Scientist: The target is the bacterial ribonuclease VapC.

Target sequence: MSPHHLRRTQRPNGRPLTLIVLDTNVVSYIFNNDSRARFYTEHLQGQRAFISFQTLEEIWNGAYRDSWGSRRKDDLTEYLEQYEVIWPDPDLVDSCARLRSERRAVGRELGIADAWIAATALMLNCPLATADRDFINIPGLRLIQAA

Starting minibinder sequence: MSEEEEIIEEGLEALRKELIEQGVNSEELIEEIVEEARDALEEVAEEYGLSPAELMKDIIEYKRKYPPHRGFAGFNYLLQKIARKKKEQ

In silico complex, binder last:
């Protein structure tokens, strides 16, 4: 399942330990014990899992939209504490803005939420775990995706 | 201890305090994370041909200006960002 915390200890197959950013859908799959979560949790062993501040907003928006009860919201709060959150600064804002502009220019427009998430993975120089194919062919962005 | 070593230890001590503030209450886990941060600092410095102490000095200064970058997430974010900016110069 999701790591209680991330460690850069022993890599599973001799590769260097890496950081991983999780897209919102992956965070949701893991919380809900969705069958799609297994692929991603297997990639999290020995890795630090990071999320964008934007993922926090999207996850909570979903909880409010679906009128979750207090117990389930408390469970969500506890669950999210295991992730390292990246908050924006001016450089991340600039990176996000440049990415969106470049994607629009080539006809592959990226939504603002996805742009924040991609910019975060690019800034951390680490892969993005996502089921979303909108991230394909972003220069410098490595993806972990189920087939 | 050299001045360079003192700067690195200052930054790692700040990280240690931040982890405590974030509710990490296991000394073993805190030290493991701090050692991971030290390893990351050295690896990124070597990758970019930079001084680990100079990178740490800039991390410390940036965290004072932009406090939300705290803990292990903030450390790694700033480490990558600052190293990249220094290489571009």
């Amino acid at each position: 399942m999701s790591p209680h915390h991330l460690r850069r200890t022993q890599r599973p197959n001799g590769r260097p330990l890496t950081l991983i950013v999780l897209d919102t859908n992956v965070v949701s799959y893991i919380f809900n014990n969705d069958s799609r979560a297994r692929f991603y949790t297997e990639h999290l062993q020995g890795q630090r899992a990071f999320i964008s501040f934007q993922t926090l907003e999207e996850i909570w928006n979903g909880a409010y939209r679906d009128s979750w009860g207090s117990r389930r919201k408390d469970d969500l709060t506890e669950y999210l504490e295991q992730y390292e959150v990246i908050w924006p600064d001016p450089d991340l804002v600039d990176s996000c803005a440049r990415l969106r502009s470049e994607r629009r220019a080539v006809g592959r427009e990226l939504g603002i939420a996805d742009a924040w998430i991609a910019a975060t993975a690019l800034m951390l120089n680490c892969p993005l775990a996502t089921a979303d194919r909108d991230f394909i062919n972003i220069p410098g962005l490595r993806l972990i995706q189920a087939a | 201890m050299s001045e360079e070593e003192e700067i690195i230890e200052e930054g790692l001590e700040a990280l240690r305090k931040e982890l405590i503030e974030q509710g990490v209450n296991s000394e073993e886990l805190i030290e493991e994370i701090v050692e991971e941060a030290r390893d990351a600092l050295e690896e990124v410095a070597e990758e970019y041909g930079l001084s680990p102490a100079e990178l740490m000095k800039d991390i410390i200064e940036y965290k004072r200006k932009y406090p939300p970058h705290r803990g292990f997430a903030g450390f790694n974010y700033l480490l990558q960002k600052i190293a990249r900016k220094k290489k571009e110069q």

Colleague: Every structure and every effect on binding here is computed from models of the complex, not measured.

Scientist: What happens with alanine in place of the binder's Leu29?

Colleague: Predicted binding is essentially unchanged. Neither side chain makes a lasting contact with the target from this spot in helix 2, and the starting design remains the incumbent.

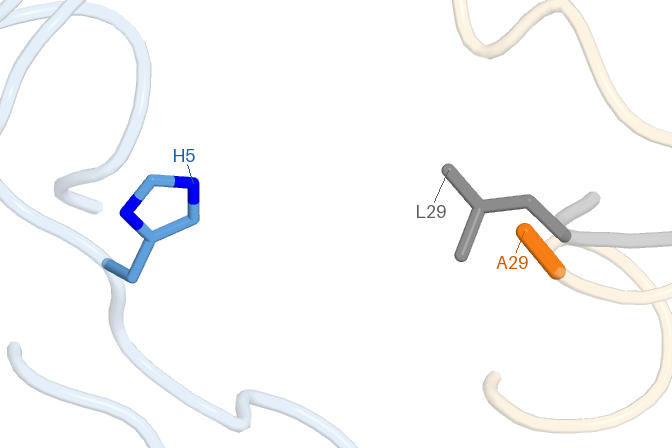
Alanine (orange) in place of binder Leu29 (gray), with target His5 (blue). Only one of the repeated predictions is pictured each time, with dashes for its possible hydrogen bonds; the discussion ignores those that don't recur across predictions.

Scientist: And glutamine in place of Tyr77, in binder helix 4?

Colleague: Predicted binding is far weaker. The tyrosine rests against target Ile86, Asp89, Leu92 and Met123 and hydrogen-bonds to Asp89. With glutamine, the binder cannot be placed reliably. Glutamine can also form hydrogen bonds, but probably cannot replace the ring's broad surface. Tyr77 stays.

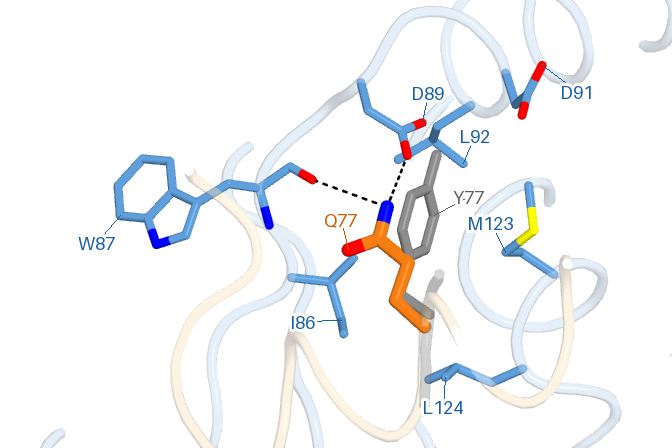
Glutamine in place of binder Tyr77, with target Ile86, Asp89, Leu92 and Met123.

Scientist: How about arginine in place of His69, in a binder loop?

Colleague: That variant underperforms in silico. The histidine lies against target Asp89 and hydrogen-bonds to it. Arginine could in principle pair with an aspartate, yet it yields no trustworthy model of the complex. Its longer side chain may fit poorly here.

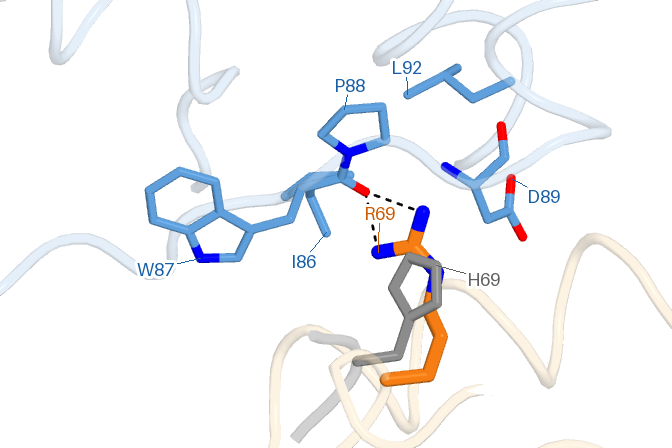
Arginine in place of binder His69, with target Trp87, Pro88 and Asp89.

Scientist: What does asparagine in place of the binder's Gln80 do?

Colleague: It is computed to be neutral. The shorter amide touches target Leu124 from helix 4, as glutamine does, and the starting design is still the incumbent.

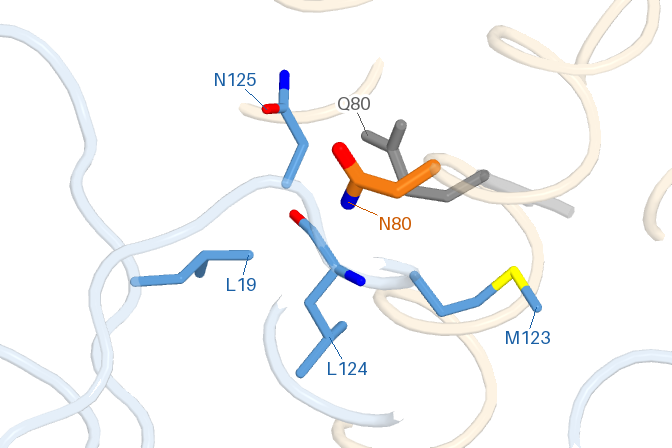
Asparagine in place of binder Gln80, with target Leu19, Leu124 and Asn125.

Scientist: And proline in place of Ala73, in the same helix?

Colleague: By the score it is about level, though the binder shifts on the target. Alanine's contacts with target Phe50 and Glu84 disappear, and proline makes no stable ones. Binder Tyr66, Asn76 and Tyr77 also leave target Pro90, Leu19 and Leu92, respectively. Perhaps in compensation, binder Tyr48 hydrogen-bonds to target Asn125, while binder Phe72 and Gln80 meet target Trp87 and Leu19. The mutation is not kept.

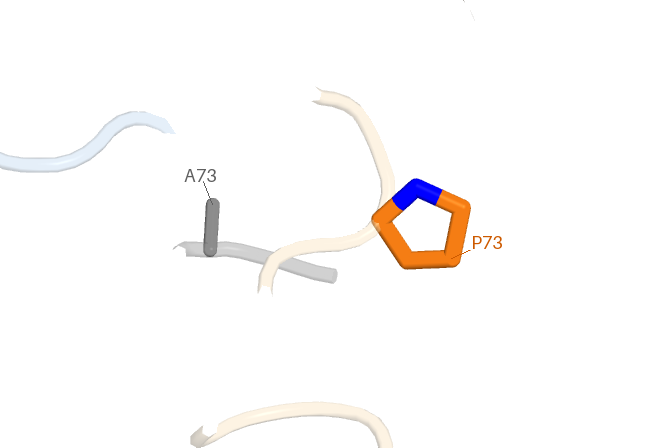
Proline in place of binder Ala73, with the old binder laid onto the new pose.

Scientist: What about glutamate in place of the binder's His69?

Colleague: The mutation is computed to be unfavorable. Where histidine hydrogen-bonds to target Asp89, glutamate leaves the binder's placement uncertain. Repulsion from the aspartate could contribute, but arginine underperforms too, so histidine's shape and bonding geometry are a likelier explanation than charge alone.

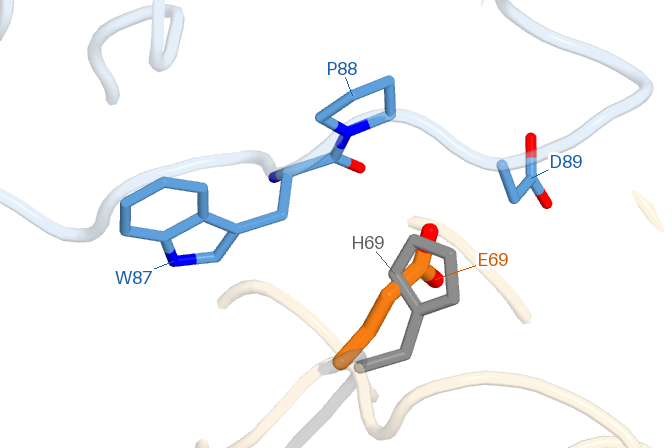
Glutamate in place of binder His69, with target Trp87, Pro88 and Asp89.

Scientist: How does isoleucine in place of Asn76, in binder helix 4, fare?

Colleague: Predicted binding is stronger, and this variant becomes the incumbent. Asparagine touches target Leu19, whereas isoleucine settles against target Phe50. Binder Gln80 also gains a hydrogen bond to the backbone of target Leu124. A branched hydrocarbon plausibly suits these nonpolar strand residues better than an amide, which must give up favorable contact with water.

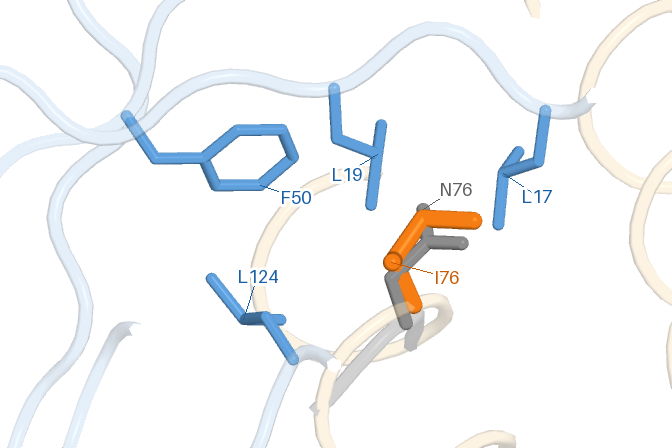
Isoleucine in place of binder Asn76, with target Leu17, Leu19, Phe50 and Leu124.

Scientist: On that background, what about glutamine in place of the binder's Pro68?

Colleague: It outperforms the incumbent in silico and is carried forward. From this loop, proline only grazes target Trp87. Glutamine lies against that tryptophan and hydrogen-bonds to the backbone of target Pro88. The gain may come from its longer reach and its ability to donate hydrogen bonds, which proline lacks.

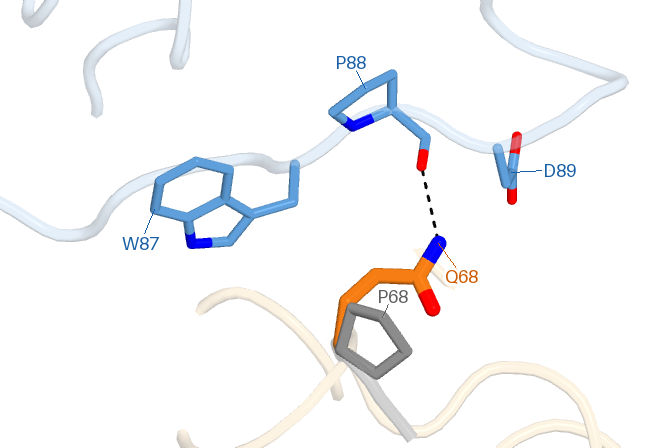
Glutamine in place of binder Pro68, with target Trp87, Pro88 and Asp89.

Scientist: And glutamate in place of Tyr62, in binder helix 3?

Colleague: That variant is superior by the score, so Glu62 joins Gln68 and Ile76 in the incumbent. The tyrosine has no persistent contact with the target, while the glutamate sits near target Asp89 and Asp91. Like charges ordinarily repel, so the contacts do not explain this result.

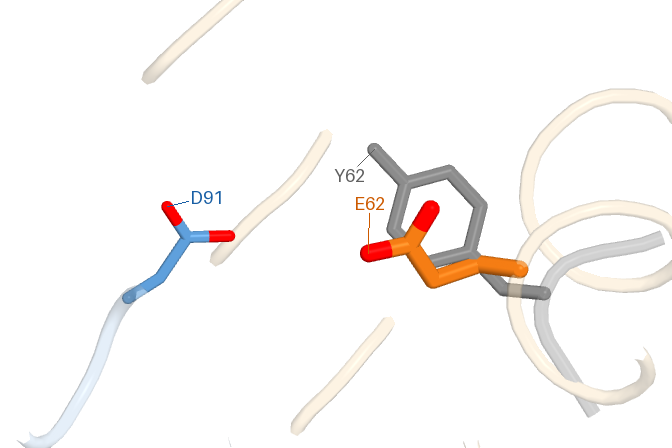
Glutamate in place of binder Tyr62, with target Asp91.

Scientist: What comes of aspartate in place of Val24, in a binder loop?

Colleague: Predicted binding hardly moves, and Val24 stays. Valine does not consistently reach the target. Aspartate comes near the similarly charged target Glu81, with no evident net cost.

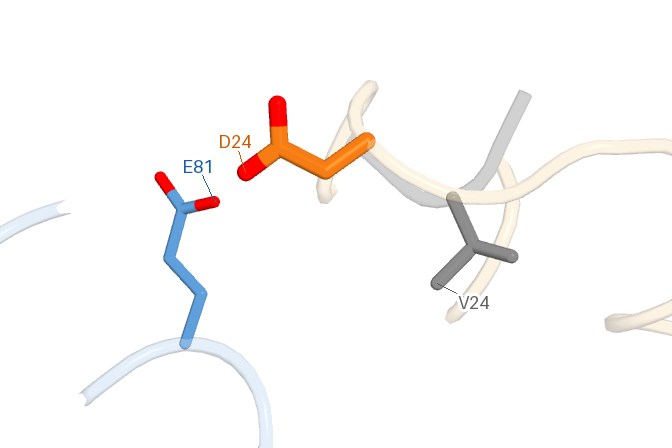
Aspartate in place of binder Val24, with target Glu81 and the old binder laid onto the new pose.

Scientist: How about glutamine in place of Ile33, in binder helix 2?

Colleague: It roughly ties with the incumbent in silico and is not adopted. Isoleucine only brushes target Arg8 and Arg48, while glutamine makes fuller contact with Arg48. Elsewhere, binder Asp39 gains a salt bridge to target Arg11, and binder Ile76 loses a contact with target Leu124. These changes may offset each other.

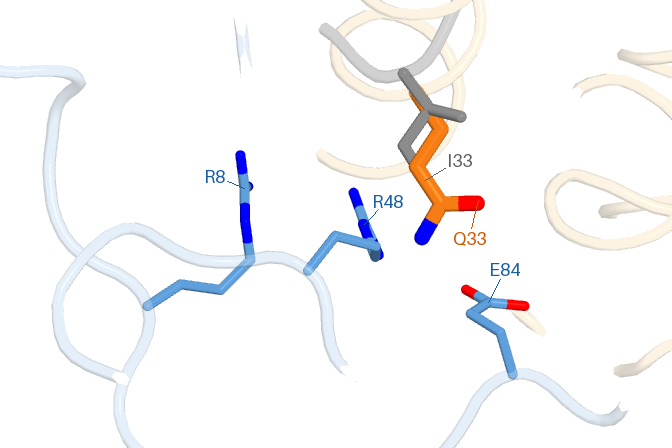
Glutamine in place of binder Ile33, with target Arg8, Arg48 and Glu84.

Scientist: And threonine in place of Arg84, in binder helix 4?

Colleague: The computed effect is negligible. Arginine hydrogen-bonds to the target backbone at Leu122 and Met123. The short threonine has no regular partner, and binder Ile76 parts from target Leu124. Those hydrogen bonds therefore seem dispensable, although the incumbent keeps Arg84.

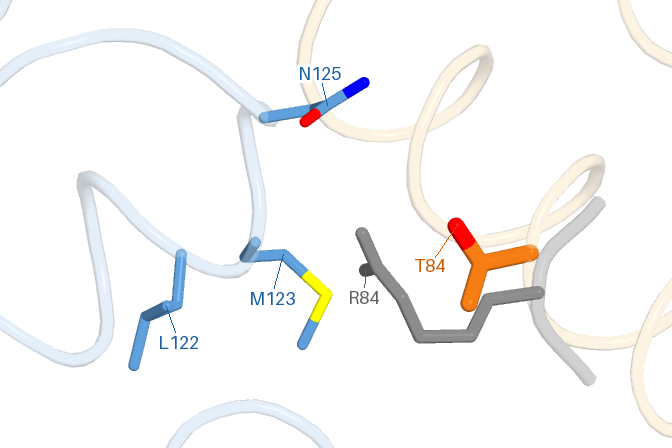
Threonine in place of binder Arg84, with target Leu122, Met123 and Asn125.

Scientist: What about tyrosine in place of Lys81, on that same helix?

Colleague: It is far inferior by the score. Lysine forms salt bridges with target Asp89 and Asp91. Tyrosine still touches target Asp91 and Met123 and hydrogen-bonds to Asp91, but it carries no charge. Binder Lys85 also loses its salt bridge to target Asp91. Losing these ion pairs probably explains the drop, even though binder Glu62 is no longer close to target Asp89. Lys81 stays.

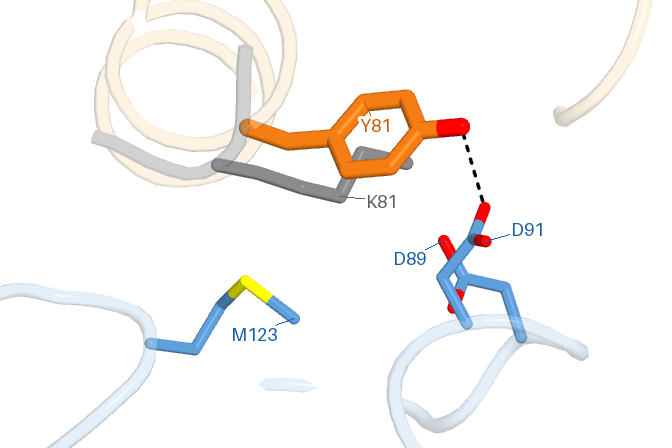
Tyrosine in place of binder Lys81, with target Asp89, Asp91 and Met123.

Scientist: What does glutamate in place of the binder's Ile33 give?

Colleague: Predicted binding is about the same, so the incumbent stands. Isoleucine's glancing contacts give way to a salt bridge with target Arg48, but the new charge also lies near target Glu84, which may cancel the benefit. Binder Glu43 gains contact with target Pro16, while binder Ile76 leaves target Leu124 and binder Arg84 loses its hydrogen bond to target Met123.

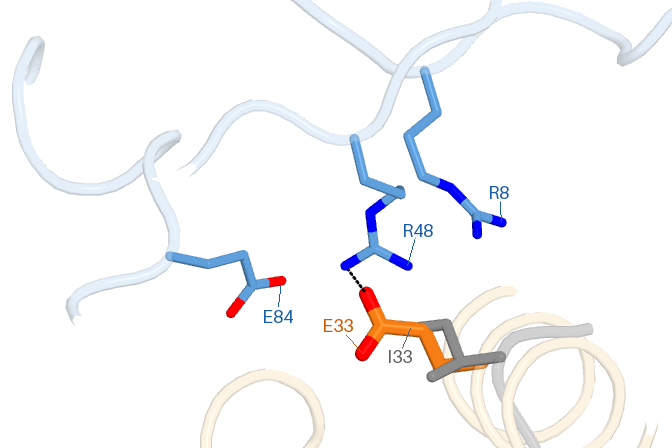
Glutamate in place of binder Ile33, with target Arg8, Arg48 and Glu84.

Scientist: And isoleucine in place of Phe72, in binder helix 4?

Colleague: The two are comparable by the score, and Phe72 is retained. Its ring spans target Arg48, Phe50 and Glu84, whereas isoleucine reaches only Arg48. New contacts from binder Glu43 to target Pro16 and from binder Ile76 to target Leu19 may make up the difference.

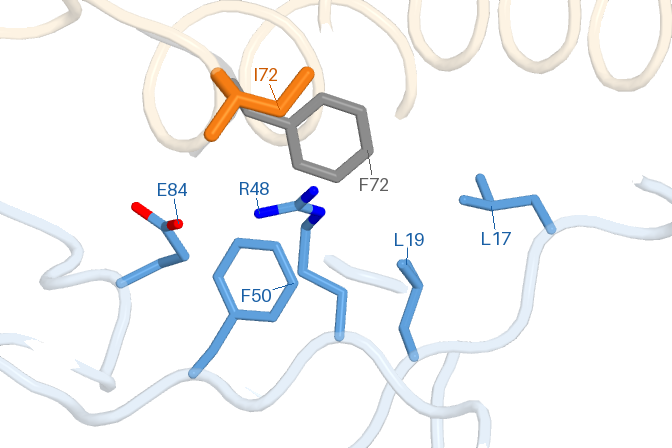
Isoleucine in place of binder Phe72, with target Arg48, Phe50 and Glu84.

Scientist: How does asparagine in place of Glu32, in binder helix 2, compare?

Colleague: It makes no appreciable difference in silico and is left out. Glutamate merely skims target Gln10, and asparagine has no settled contact, so there seems little to lose.

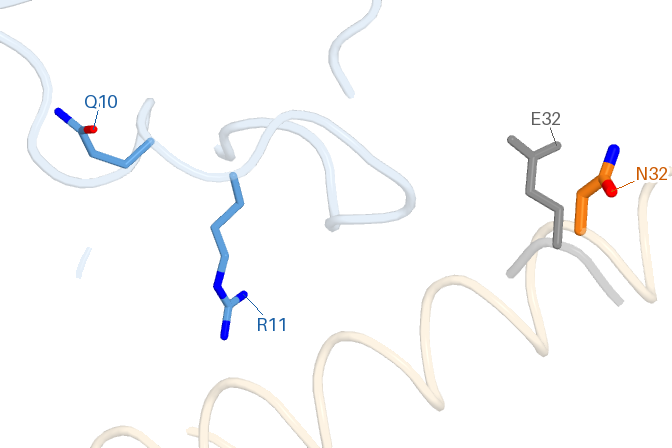
Asparagine in place of binder Glu32, with target Gln10 and Arg11.

Scientist: What about phenylalanine in place of the binder's Gln80?

Colleague: This mutation is computed to be favorable and enters the incumbent. Glutamine rests on target Leu124, while the ring extends across Leu19, Leu124 and Asn125. Binder Ala73 and Ile76 lose contact with target Phe50 and Leu124, respectively, and binder Arg84 loses its hydrogen bond to target Met123. Since asparagine here is neutral on the starting design, the gain likely reflects a large nonpolar face covering the leucines better than either amide.

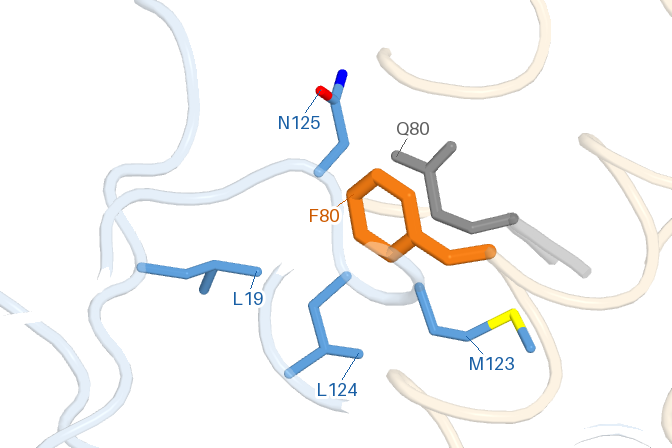
Phenylalanine in place of binder Gln80, with target Leu19, Leu124 and Asn125.

Scientist: And isoleucine in place of the binder's His69?

Colleague: Predicted binding is weaker, so His69 stays. Isoleucine still touches target Asp89, but its side chain cannot hydrogen-bond to it. Binder Gln68 also comes off target Trp87, though binder Ile76 picks up target Leu17. Together with arginine and glutamate, this suggests that the position needs a well-placed hydrogen bond from a compact side chain.

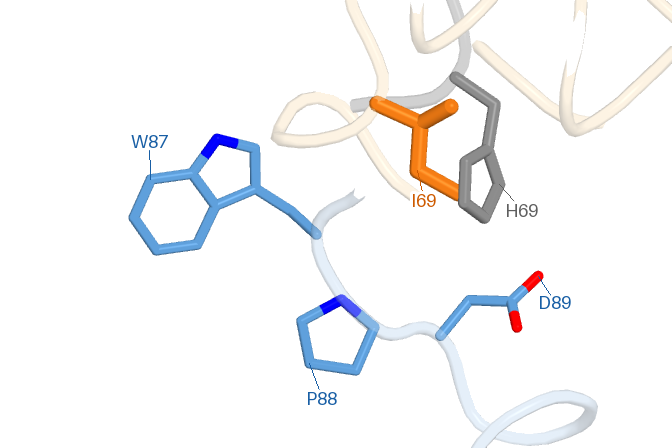
Isoleucine in place of binder His69, with target Trp87, Pro88 and Asp89.

Scientist: Which design ranks highest overall?

Colleague: The one with glutamate in place of Tyr62, glutamine in place of Pro68, isoleucine in place of Asn76 and phenylalanine in place of Gln80. Its predicted binding is far stronger than the starting design's, and its interface is modelled with confidence.

Final sequence: MSEEEEIIEEGLEALRKELIEQGVNSEELIEEIVEEARDALEEVAEEYGLSPAELMKDIIEEKRKYPQHRGFAGFIYLLFKIARKKKEQ

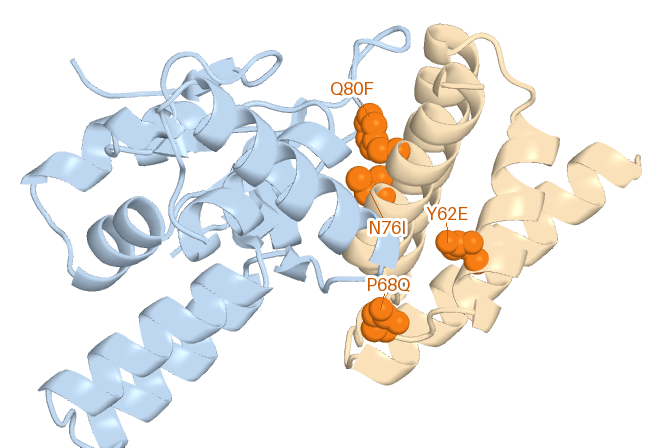
The whole final complex, with the target pale blue, the binder pale orange and the side chains that differ from the start as orange spheres.

Scientist: So what does this target want from a binder?

Colleague: The predictions favor an interface carried by binder helix 4 and the loop before it. Around target Asp89 and Asp91, they favor a hydrogen-bonding histidine at binder position 69, tyrosine's ring and hydroxyl at 77, and lysine's positive charge at 81. Over target Leu19, Phe50 and Leu124, they prefer hydrophobic side chains to amides, as with binder Ile76 and Phe80. Beside target Trp87 and Pro88, they favor a residue that can both pack and hydrogen-bond, such as binder Gln68. Binder Glu62 is favored too, but is no general argument for putting like charges together.

The models tolerate the mutations tried at binder positions 24, 29, 32, 33, 72, 73 and 84, and an extra salt bridge to target Arg48 brings no net gain. What they suggest avoiding is the loss of the binder's close partners for target Asp89: His69, Tyr77 and Lys81.